The starting design is an 86-residue minibinder that lays its third strand along a strand of the target, a RusA family crossover junction endodeoxyribonuclease from Arcobacteraceae. Every structure and binding effect described here is predicted by computation, not measured.

Target: MKNLLILKTIPILLNKLYQPIIRNGRPSIIKNKKAKEFIQLVQMEAIRQKIKKIDGEVSFKCDVLIKDRKNYDIDSVIKLLFDSLNGIAYKDDKFIVELIVRKHTNAEFDGLNILIEEVDNEQNLH

Starting design: MIDEKELEEKFDELAELAKRVKKLAKEKGKYRVTINPSKGERFFGVAVRDLKDPGDVIGKMINMNNPKAVKRMLEFLEEIEEKVKQ

This is the structural model for those sequences.
């Protein structure tokens, strides 16, 4: 099963996420009004685009499309996406065992193409 | 206990391969490789930037507790090594 979520926006986060790369424990994010609006958008679009919850471990792939070579805080955006999709695409973002991010500049528009797939851990077991 | 020891061995294997690829990338001058290991939190990350298009980057981060994800990261690093050699 492949969950494809297409968003035609990238949020501008005025404050950087504190420790966007994991350090001294769990990451934290300061959620301003723009971040909360983006979370709501992501969740609404996930329902509209029929995203289905995967109960196992997942691979999270994100193509980041940037129109004008803007310097978005990609780590913060990805962490916000993880949080937004908890309980929707997966039970908890701890089930994300692989993250692949591809950044593209000079795109036609700002956007996020998100692909969430179950990681097949199936072995020939009884 | 054996799983923890095997995890550390795999982490070290990934780190050594990533360092080799990073060094080769620097020597060849076409790509820049950045390594972001986190042994204590059991994550391993690598980013590759094509210096021809420096605004474009691909990053990969995995949970070391998942054997398939570890295998995929090894394969990714080997693919990057082949690209860098050219």
């Amino acid at each position: 099963m492949k969950n494809l979520l297409i968003l035609k926006t990238i949020p501008i986060l005025l404050n950087k996420l504190y420790q966007p790369i994991i350090r001294n424990g769990r990451p934290s994010i300061i959620k301003n009004k723009k971040a909360k609006e983006f979370i709501q958008l992501v969740q609404m679009e996930a329902i509209r685009q029929k995203i289905k919850k995967i109960d196992g471990e997942v691979s999270f792939k994100c193509d980041v499309l940037i129109k004008d070579r803007k310097n978005y805080d990609i780590d913060s955006v990805i962490k916000l996406l993880f949080d937004s999709l908890n309980g929707i695409a997966y039970k908890d973002d701890k089930f994300i065992v692989e993250l692949i991010v591809r950044k593209h500049t000079n795109a036609e528009f700002d956007g996020l193409n998100i692909l969430i797939e179950e990681v097949d851990n199936e072995q020939n077991l009884h | 206990m054996i799983d923890e020891k095997e995890l550390e061995e795999k982490f070290d294997e990934l780190a050594e391969l990533a360092k080799r690829v990073k060094k080769l990338a620097k020597e060849k001058g076409k790509y820049r490789v950045t390594i972001n290991p986190s042994k204590g939190e059991r994550f391993f990350g690598v980013a590759v930037r094509d210096l021809k298009d420096p605004g474009d980057v691909i990053g990969k981060m995995i949970n070391m507790n998942n054997p398939k994800a570890v295998k995929r990261m090894l394969e990714f690093l080997e693919e990057i090594e082949e690209k860098v050699k050219q």

Backbone hydrogen bonds pair binder Val57, Gly59, Met61 and Asn63 with target Lys103, Val101, Leu99 and Val97, respectively. The binder's second helix adds Lys68 against target Val119 and Asp120, and Arg72 in a salt bridge with target Glu98. Each variant mutates the parent sequence, meaning the best binder design so far.

## Variant 1

Problem: Binder Ile58 packs against target Arg102, and Ile62 against target Glu98. What does Ile58Val + Ile62Leu do?

Solution: The calculation strongly disfavors it and finds no reliable binding arrangement. Both mutations are conservative, so side-chain shape may matter here, but their effects cannot be separated.

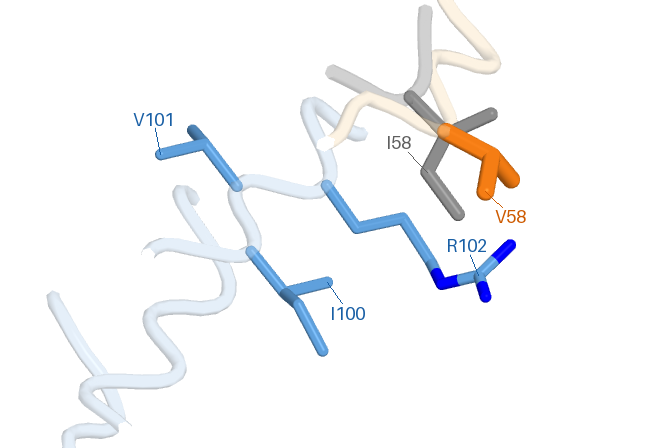
Ile58Val, overlaid on the parent's pose near target Ile100, Val101 and Arg102, with the old side chain gray, the new one orange and target residues blue. These views use one predicted model apiece and draw its polar contacts as dashes; the text counts only contacts that most of the models share.

## Variant 2

Problem: Binder Glu41 has no stable target contact, and Ala69 grazes target Val97. How does Glu41Asp + Ala69Arg fare?

Solution: It is a much poorer predicted binder. Binder Arg69 and Arg49 form salt bridges with target Glu57 and Asp75, respectively, but the strand slips: binder Asp56 moves from target Thr105 to Lys103, and binder Val57 from target Lys103 to Val101. Accommodating the long arginine may push the pairing out of register.

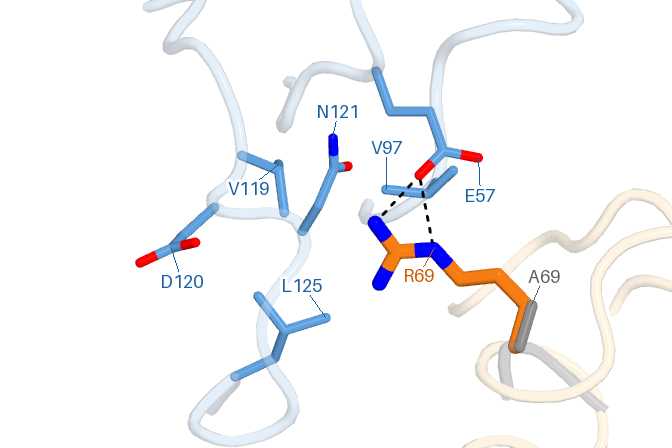
Ala69Arg near target Glu57, Val97 and Val119, with the parent overlaid on the new pose.

## Variant 3

Problem: Binder Phe43 makes no lasting target contact, while Lys60 packs on target Glu98 and Ile100 and forms a salt bridge with that glutamate. What follows from Phe43Tyr + Lys60Leu?

Solution: Binding becomes far less likely, by the model, and no dependable pose emerges. Leucine may suit the strand poorly, or tyrosine may disturb the binder's fold.

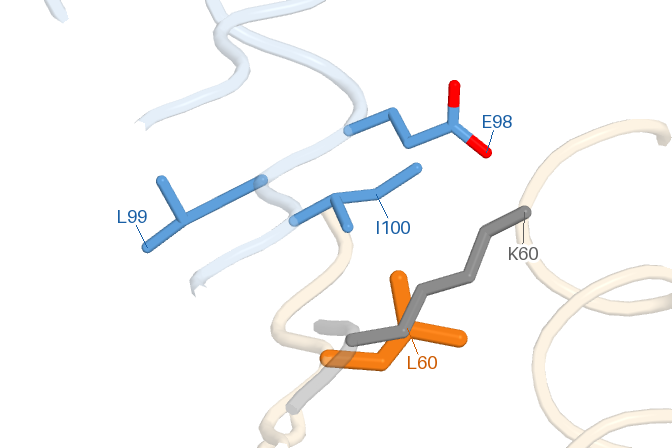
Lys60Leu beside target Glu98, Leu99 and Ile100.

## Variant 4

Problem: Binder Val57 pairs with the backbone of target Lys103 and packs against that residue, while Phe43 has no regular partner on the target. What is the effect of Phe43Leu + Val57Glu?

Solution: The calculation favors it, and it becomes the parent sequence. Binder Glu57 keeps the backbone bond but loses the packing, and Leu43 gains no contact. An acid near target Lys103 could help electrostatically, though no salt bridge appears and either mutation may be responsible.

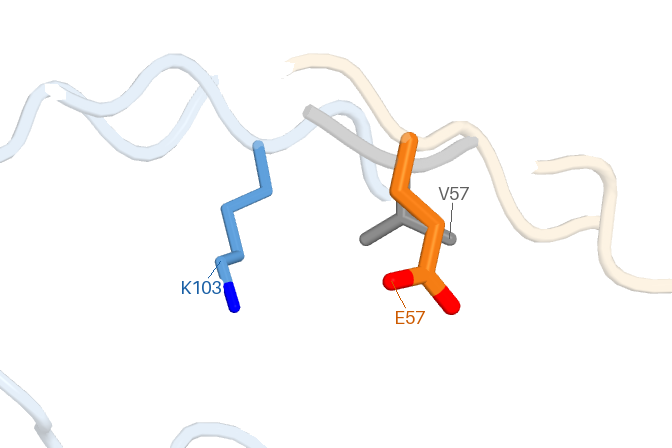
Val57Glu beside target Lys103.

## Variant 5

Problem: Binder Gly59 pairs with the backbone of target Val101. What happens with Gly59Val?

Solution: This is a better predicted binder and is carried forward. The backbone bond remains, and binder Pro67 now packs on target Glu122. Valine prefers strands whereas glycine is flexible, so it probably steadies the pairing edge.

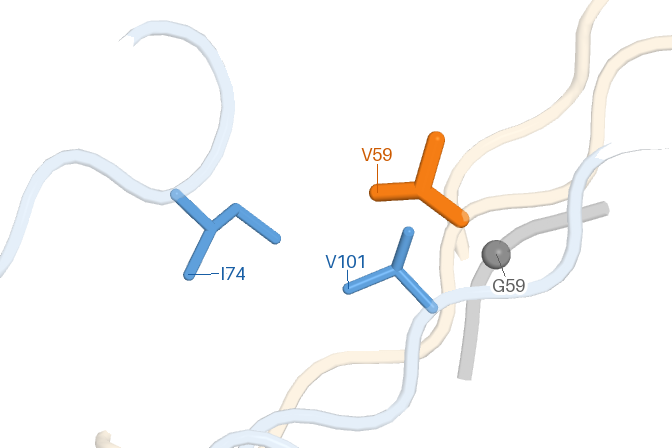
Gly59Val near target Ile74 and Val101.

## Variant 6

Problem: Binder Asp56 hydrogen-bonds to target Thr105. Binder Lys68 packs on target Val119 and, in this parent, forms a salt bridge with target Asp120. How does Asp56Thr + Lys68Gln compare?

Solution: Predicted binding is about the same, so the parent stays. Binder Thr56 only brushes target Lys103, and Gln68 keeps just the packing. New contacts may compensate: binder Gly55 pairs with the backbone of target Thr105, and binder Ala69 packs on target Val97.

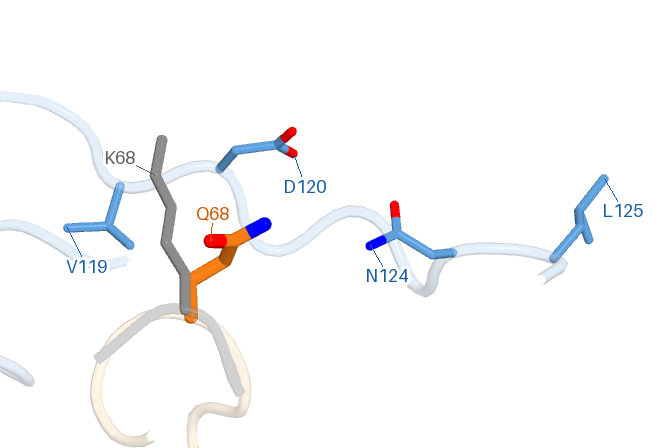
Lys68Gln near target Val119 and Asp120.

## Variant 7

Problem: Binder Asp56 bonds to target Thr105, and binder Glu57 to the backbone of target Lys103. What does Asp56Lys + Glu57Pro do?

Solution: The variant is heavily disfavored by the calculation, with no trustworthy pose. Proline lacks an amide hydrogen and probably breaks the strand pairing, though the charge reversal next door could contribute.

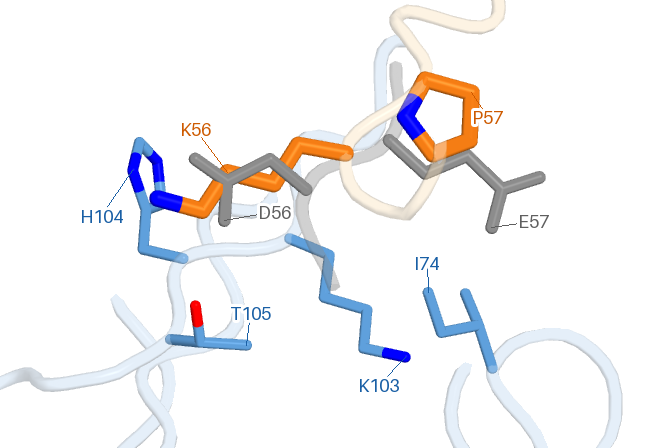
Asp56Lys + Glu57Pro near target Lys103, His104 and Thr105.

## Variant 8

Problem: Binder Gly55 lightly touches target Lys103 and Thr105, while Lys68 meets target Val119 and Asp120. How does Gly55Thr + Lys68Met fare?

Solution: It is less likely to bind, by the model. Binder Thr55 packs on and hydrogen-bonds to target Thr105, but Met68 loses the salt bridge and Pro67 leaves target Glu122. Variant 6 tolerated losing that bridge, so the loop may also need glycine's flexibility.

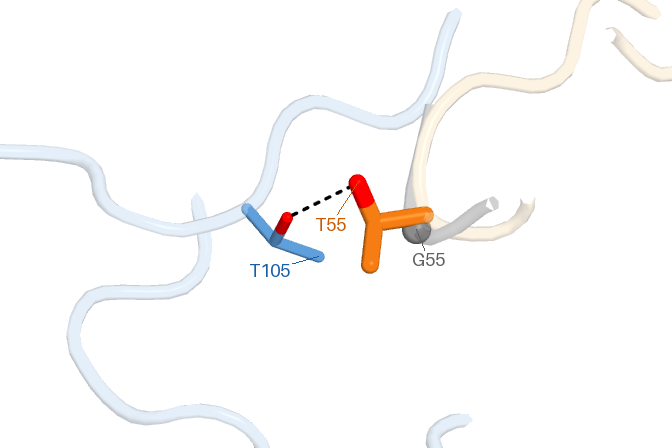
Gly55Thr beside target Thr105.

## Variant 9

Problem: Binder Tyr31, in the first strand, has no stable target contact. What comes of Tyr31Phe?

Solution: The calculation shows no real preference, and the parent is kept. Phenylalanine makes no contact either, so the hydroxyl seems dispensable.

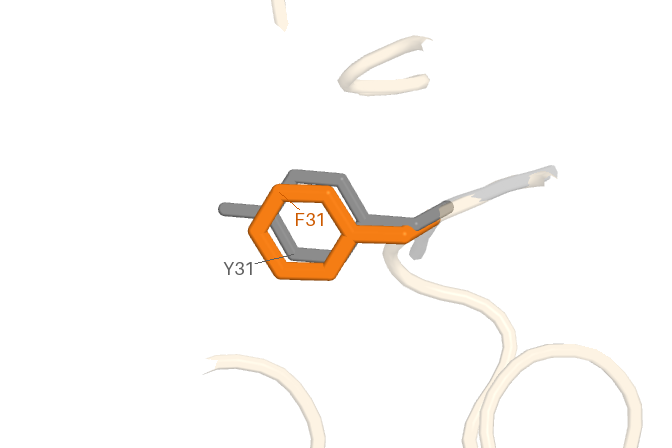
Tyr31Phe, with no target residue close enough to draw.

## Variant 10

Problem: Binder Val59 pairs with target Val101, and Ala69 skims target Val97 and Glu98. What is the effect of Val59Trp + Ala69Leu?

Solution: It is about as likely to bind, by the model, and is not adopted. Binder Trp59 keeps the pairing and packs on target Ile74, Asp75 and Val101, while Leu69 packs on target Val97 and Glu98. The pose shifts, however, costing binder Lys60 and Ile62 their packing. Gains and losses may cancel.

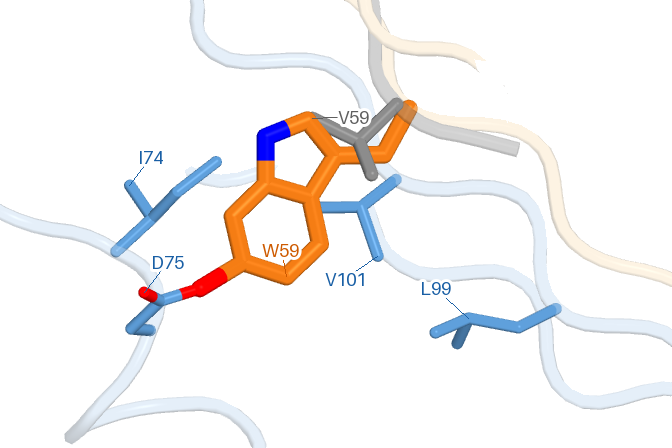
Val59Trp near target Ile74, Asp75, Leu99 and Val101.

## Variant 11

Problem: Binder Asn63 pairs with and packs on target Val97, while Lys68 contacts target Val119 and Asp120. What happens with Asn63Phe + Lys68Glu?

Solution: The result is a far poorer predicted binder. Binder Phe63 retains both contacts, but Glu68 keeps only target Val119. Repulsion from target Asp120 is a plausible cause, although the phenylalanine cannot be ruled out.

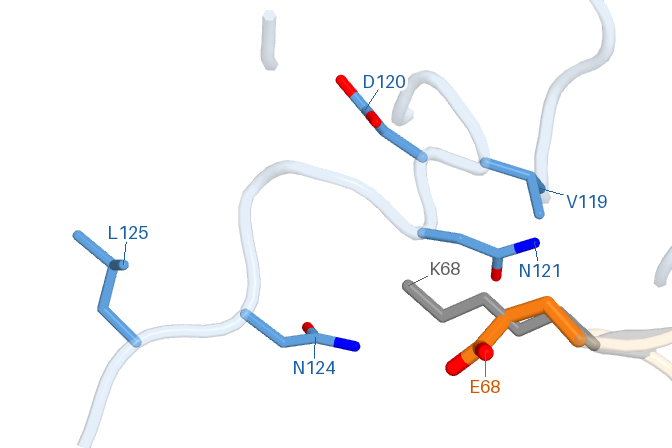
Lys68Glu near target Val119, Asp120 and Asn121.

## Variant 12

Problem: Binder Met61 pairs with target Leu99, and Ala69 just reaches target Val97 and Glu98. How does Met61Val + Ala69Val compare?

Solution: Favored by the calculation, it becomes the parent sequence. Binder Val61 keeps the pairing, and Val69 packs on target Glu98 and Val119. Binder Asp53 gains a salt bridge with target Arg69, while Pro67 leaves target Glu122. One valine may stiffen the strand and the other fill a small gap, but neither is tested alone.

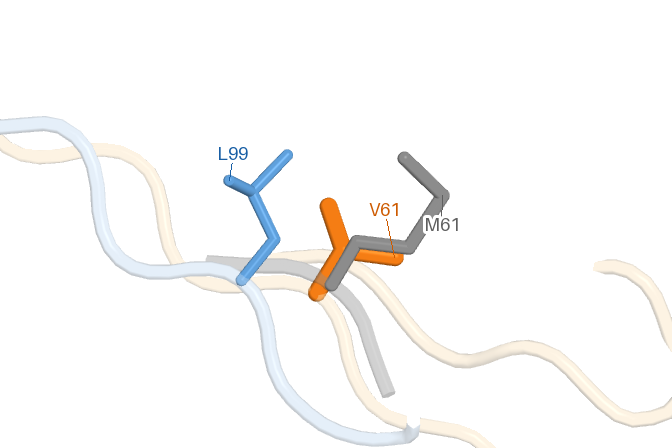
Met61Val beside target Leu99.

## Variant 13

Problem: Binder Lys68 now only packs on target Val119, and Arg72 forms a salt bridge with target Glu98. What does Lys68Leu + Arg72Gln do?

Solution: By the model, it is much less likely to bind. Binder Leu68 hardly reaches target Val119 and Asp120, and Gln72 only grazes target Glu98. Removing two positive charges probably loosens the helix from this acidic surface.

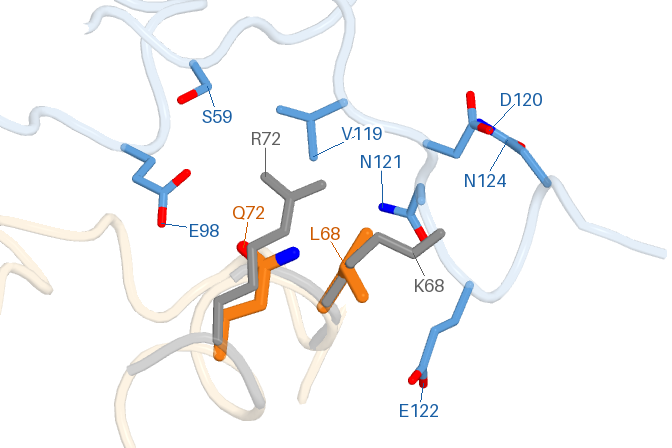
Lys68Leu + Arg72Gln near target Glu98, Val119 and Asp120.

## Variant 14

Problem: Binder Asp53 forms a salt bridge with target Arg69. What follows from Asp53Lys?

Solution: Predicted binding is essentially unchanged, and the parent stays. Binder Lys53 finds no stable partner, and packing is lost between binder Lys60 and target Glu98 and between binder Val69 and target Val119. This loop salt bridge apparently adds little.

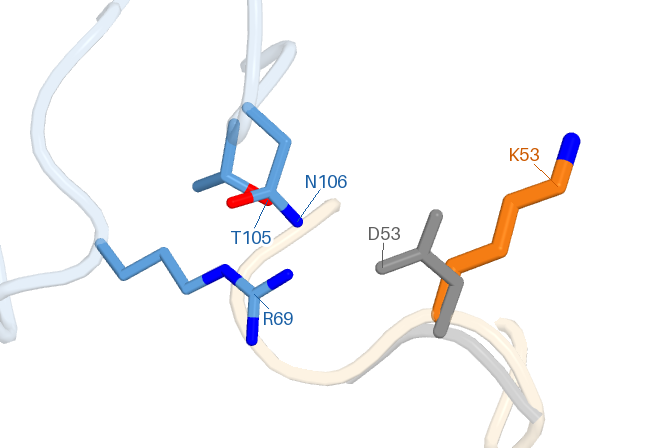
Asp53Lys near target Arg69, Thr105 and Asn106.

## Variant 15

Problem: Binder Lys60 packs on target Glu98 and Ile100, with a salt bridge to the former. How does Lys60Tyr fare?

Solution: It is a comparable predicted binder and is not carried forward. Tyrosine keeps both packing contacts and hydrogen-bonds to target Glu98, which binder Ile62 no longer packs against. The ring seems an adequate substitute for lysine's long chain.

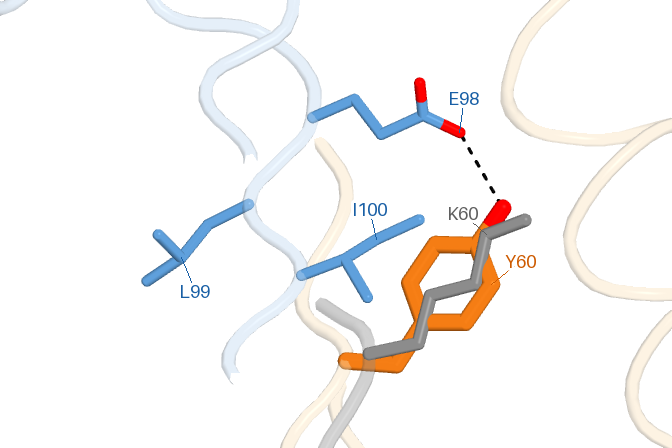
Lys60Tyr beside target Glu98, Leu99 and Ile100.

## Variant 16

Problem: Binder Lys60 still has those contacts with target Glu98 and Ile100. What about Lys60Phe?

Solution: The calculation neither favors nor disfavors it, so lysine stays. Phenylalanine packs on both residues without a polar bond, and binder Ile62 again loses its packing. Position 60 evidently needs no charge, so the lost salt bridge alone is unlikely to explain variant 3.

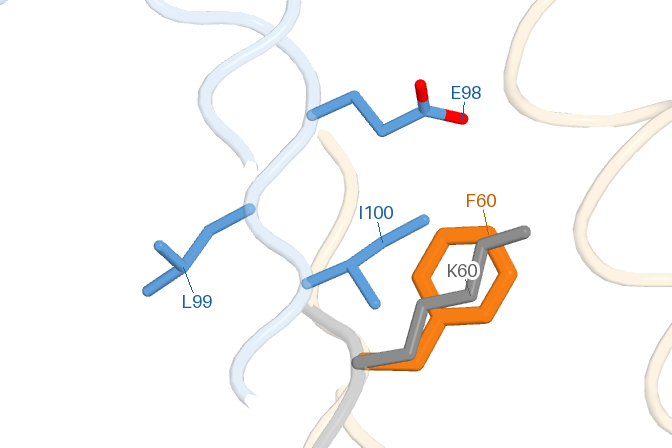
Lys60Phe beside target Glu98, Leu99 and Ile100.

## Variant 17

Problem: Binder Val61 pairs with the backbone of target Leu99. What is the effect of Val61Thr?

Solution: The model finds binding about equally likely, and the parent is retained. Threonine preserves the pairing, probably because it shares valine's branched, strand-friendly shape.

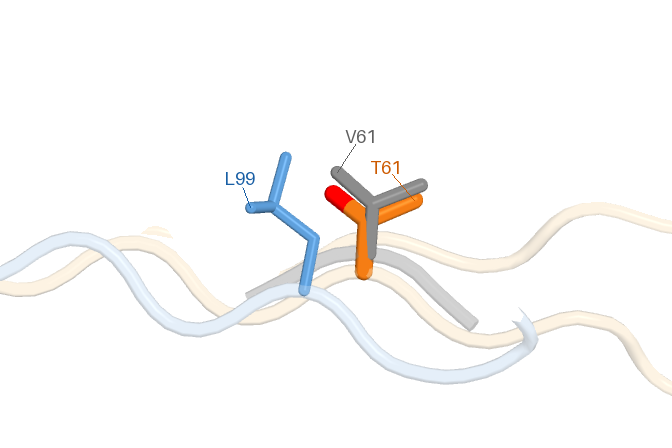
Val61Thr beside target Leu99.

## What the target wants

The best design is variant 12, carrying Phe43Leu + Val57Glu + Gly59Val + Met61Val + Ala69Val. It is a far better predicted binder than the start, with a confidently modelled interface.

Final design: MIDEKELEEKFDELAELAKRVKKLAKEKGKYRVTINPSKGERLFGVAVRDLKDPGDEIVKVINMNNPKVVKRMLEFLEEIEEKVKQ

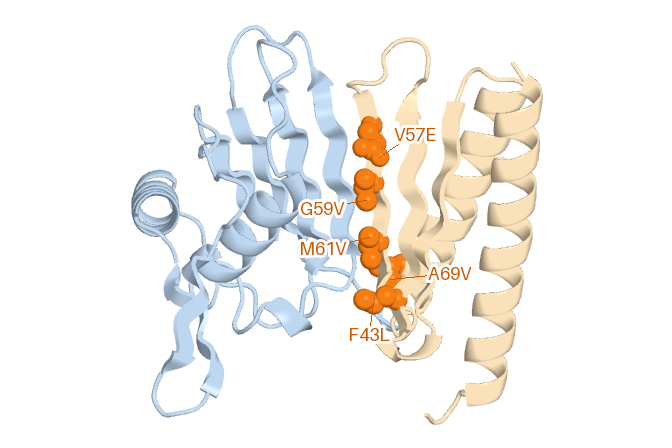
The final complex, with the target pale blue, the binder pale orange and side chains that differ from the start as orange spheres.

The predictions favor an unbroken binder strand whose positions 57, 59, 61 and 63 pair with target Lys103, Val101, Leu99 and Val97. Glutamate suits binder position 57, valine beats glycine at 59, and valine or threonine serves at 61. Position 60 takes lysine or an aromatic ring across target Glu98 and Ile100, and the isoleucines at 58 and 62 are best kept. On the binder's helix, the predictions favor valine at 69, with Lys68 and Arg72 facing the acidic surface around target Asp120 and Glu98.

The likely things to avoid, all inferred from paired mutations, are proline in the pairing strand, an acid at binder position 68, arginine at 69, and removal of both helix charges at once.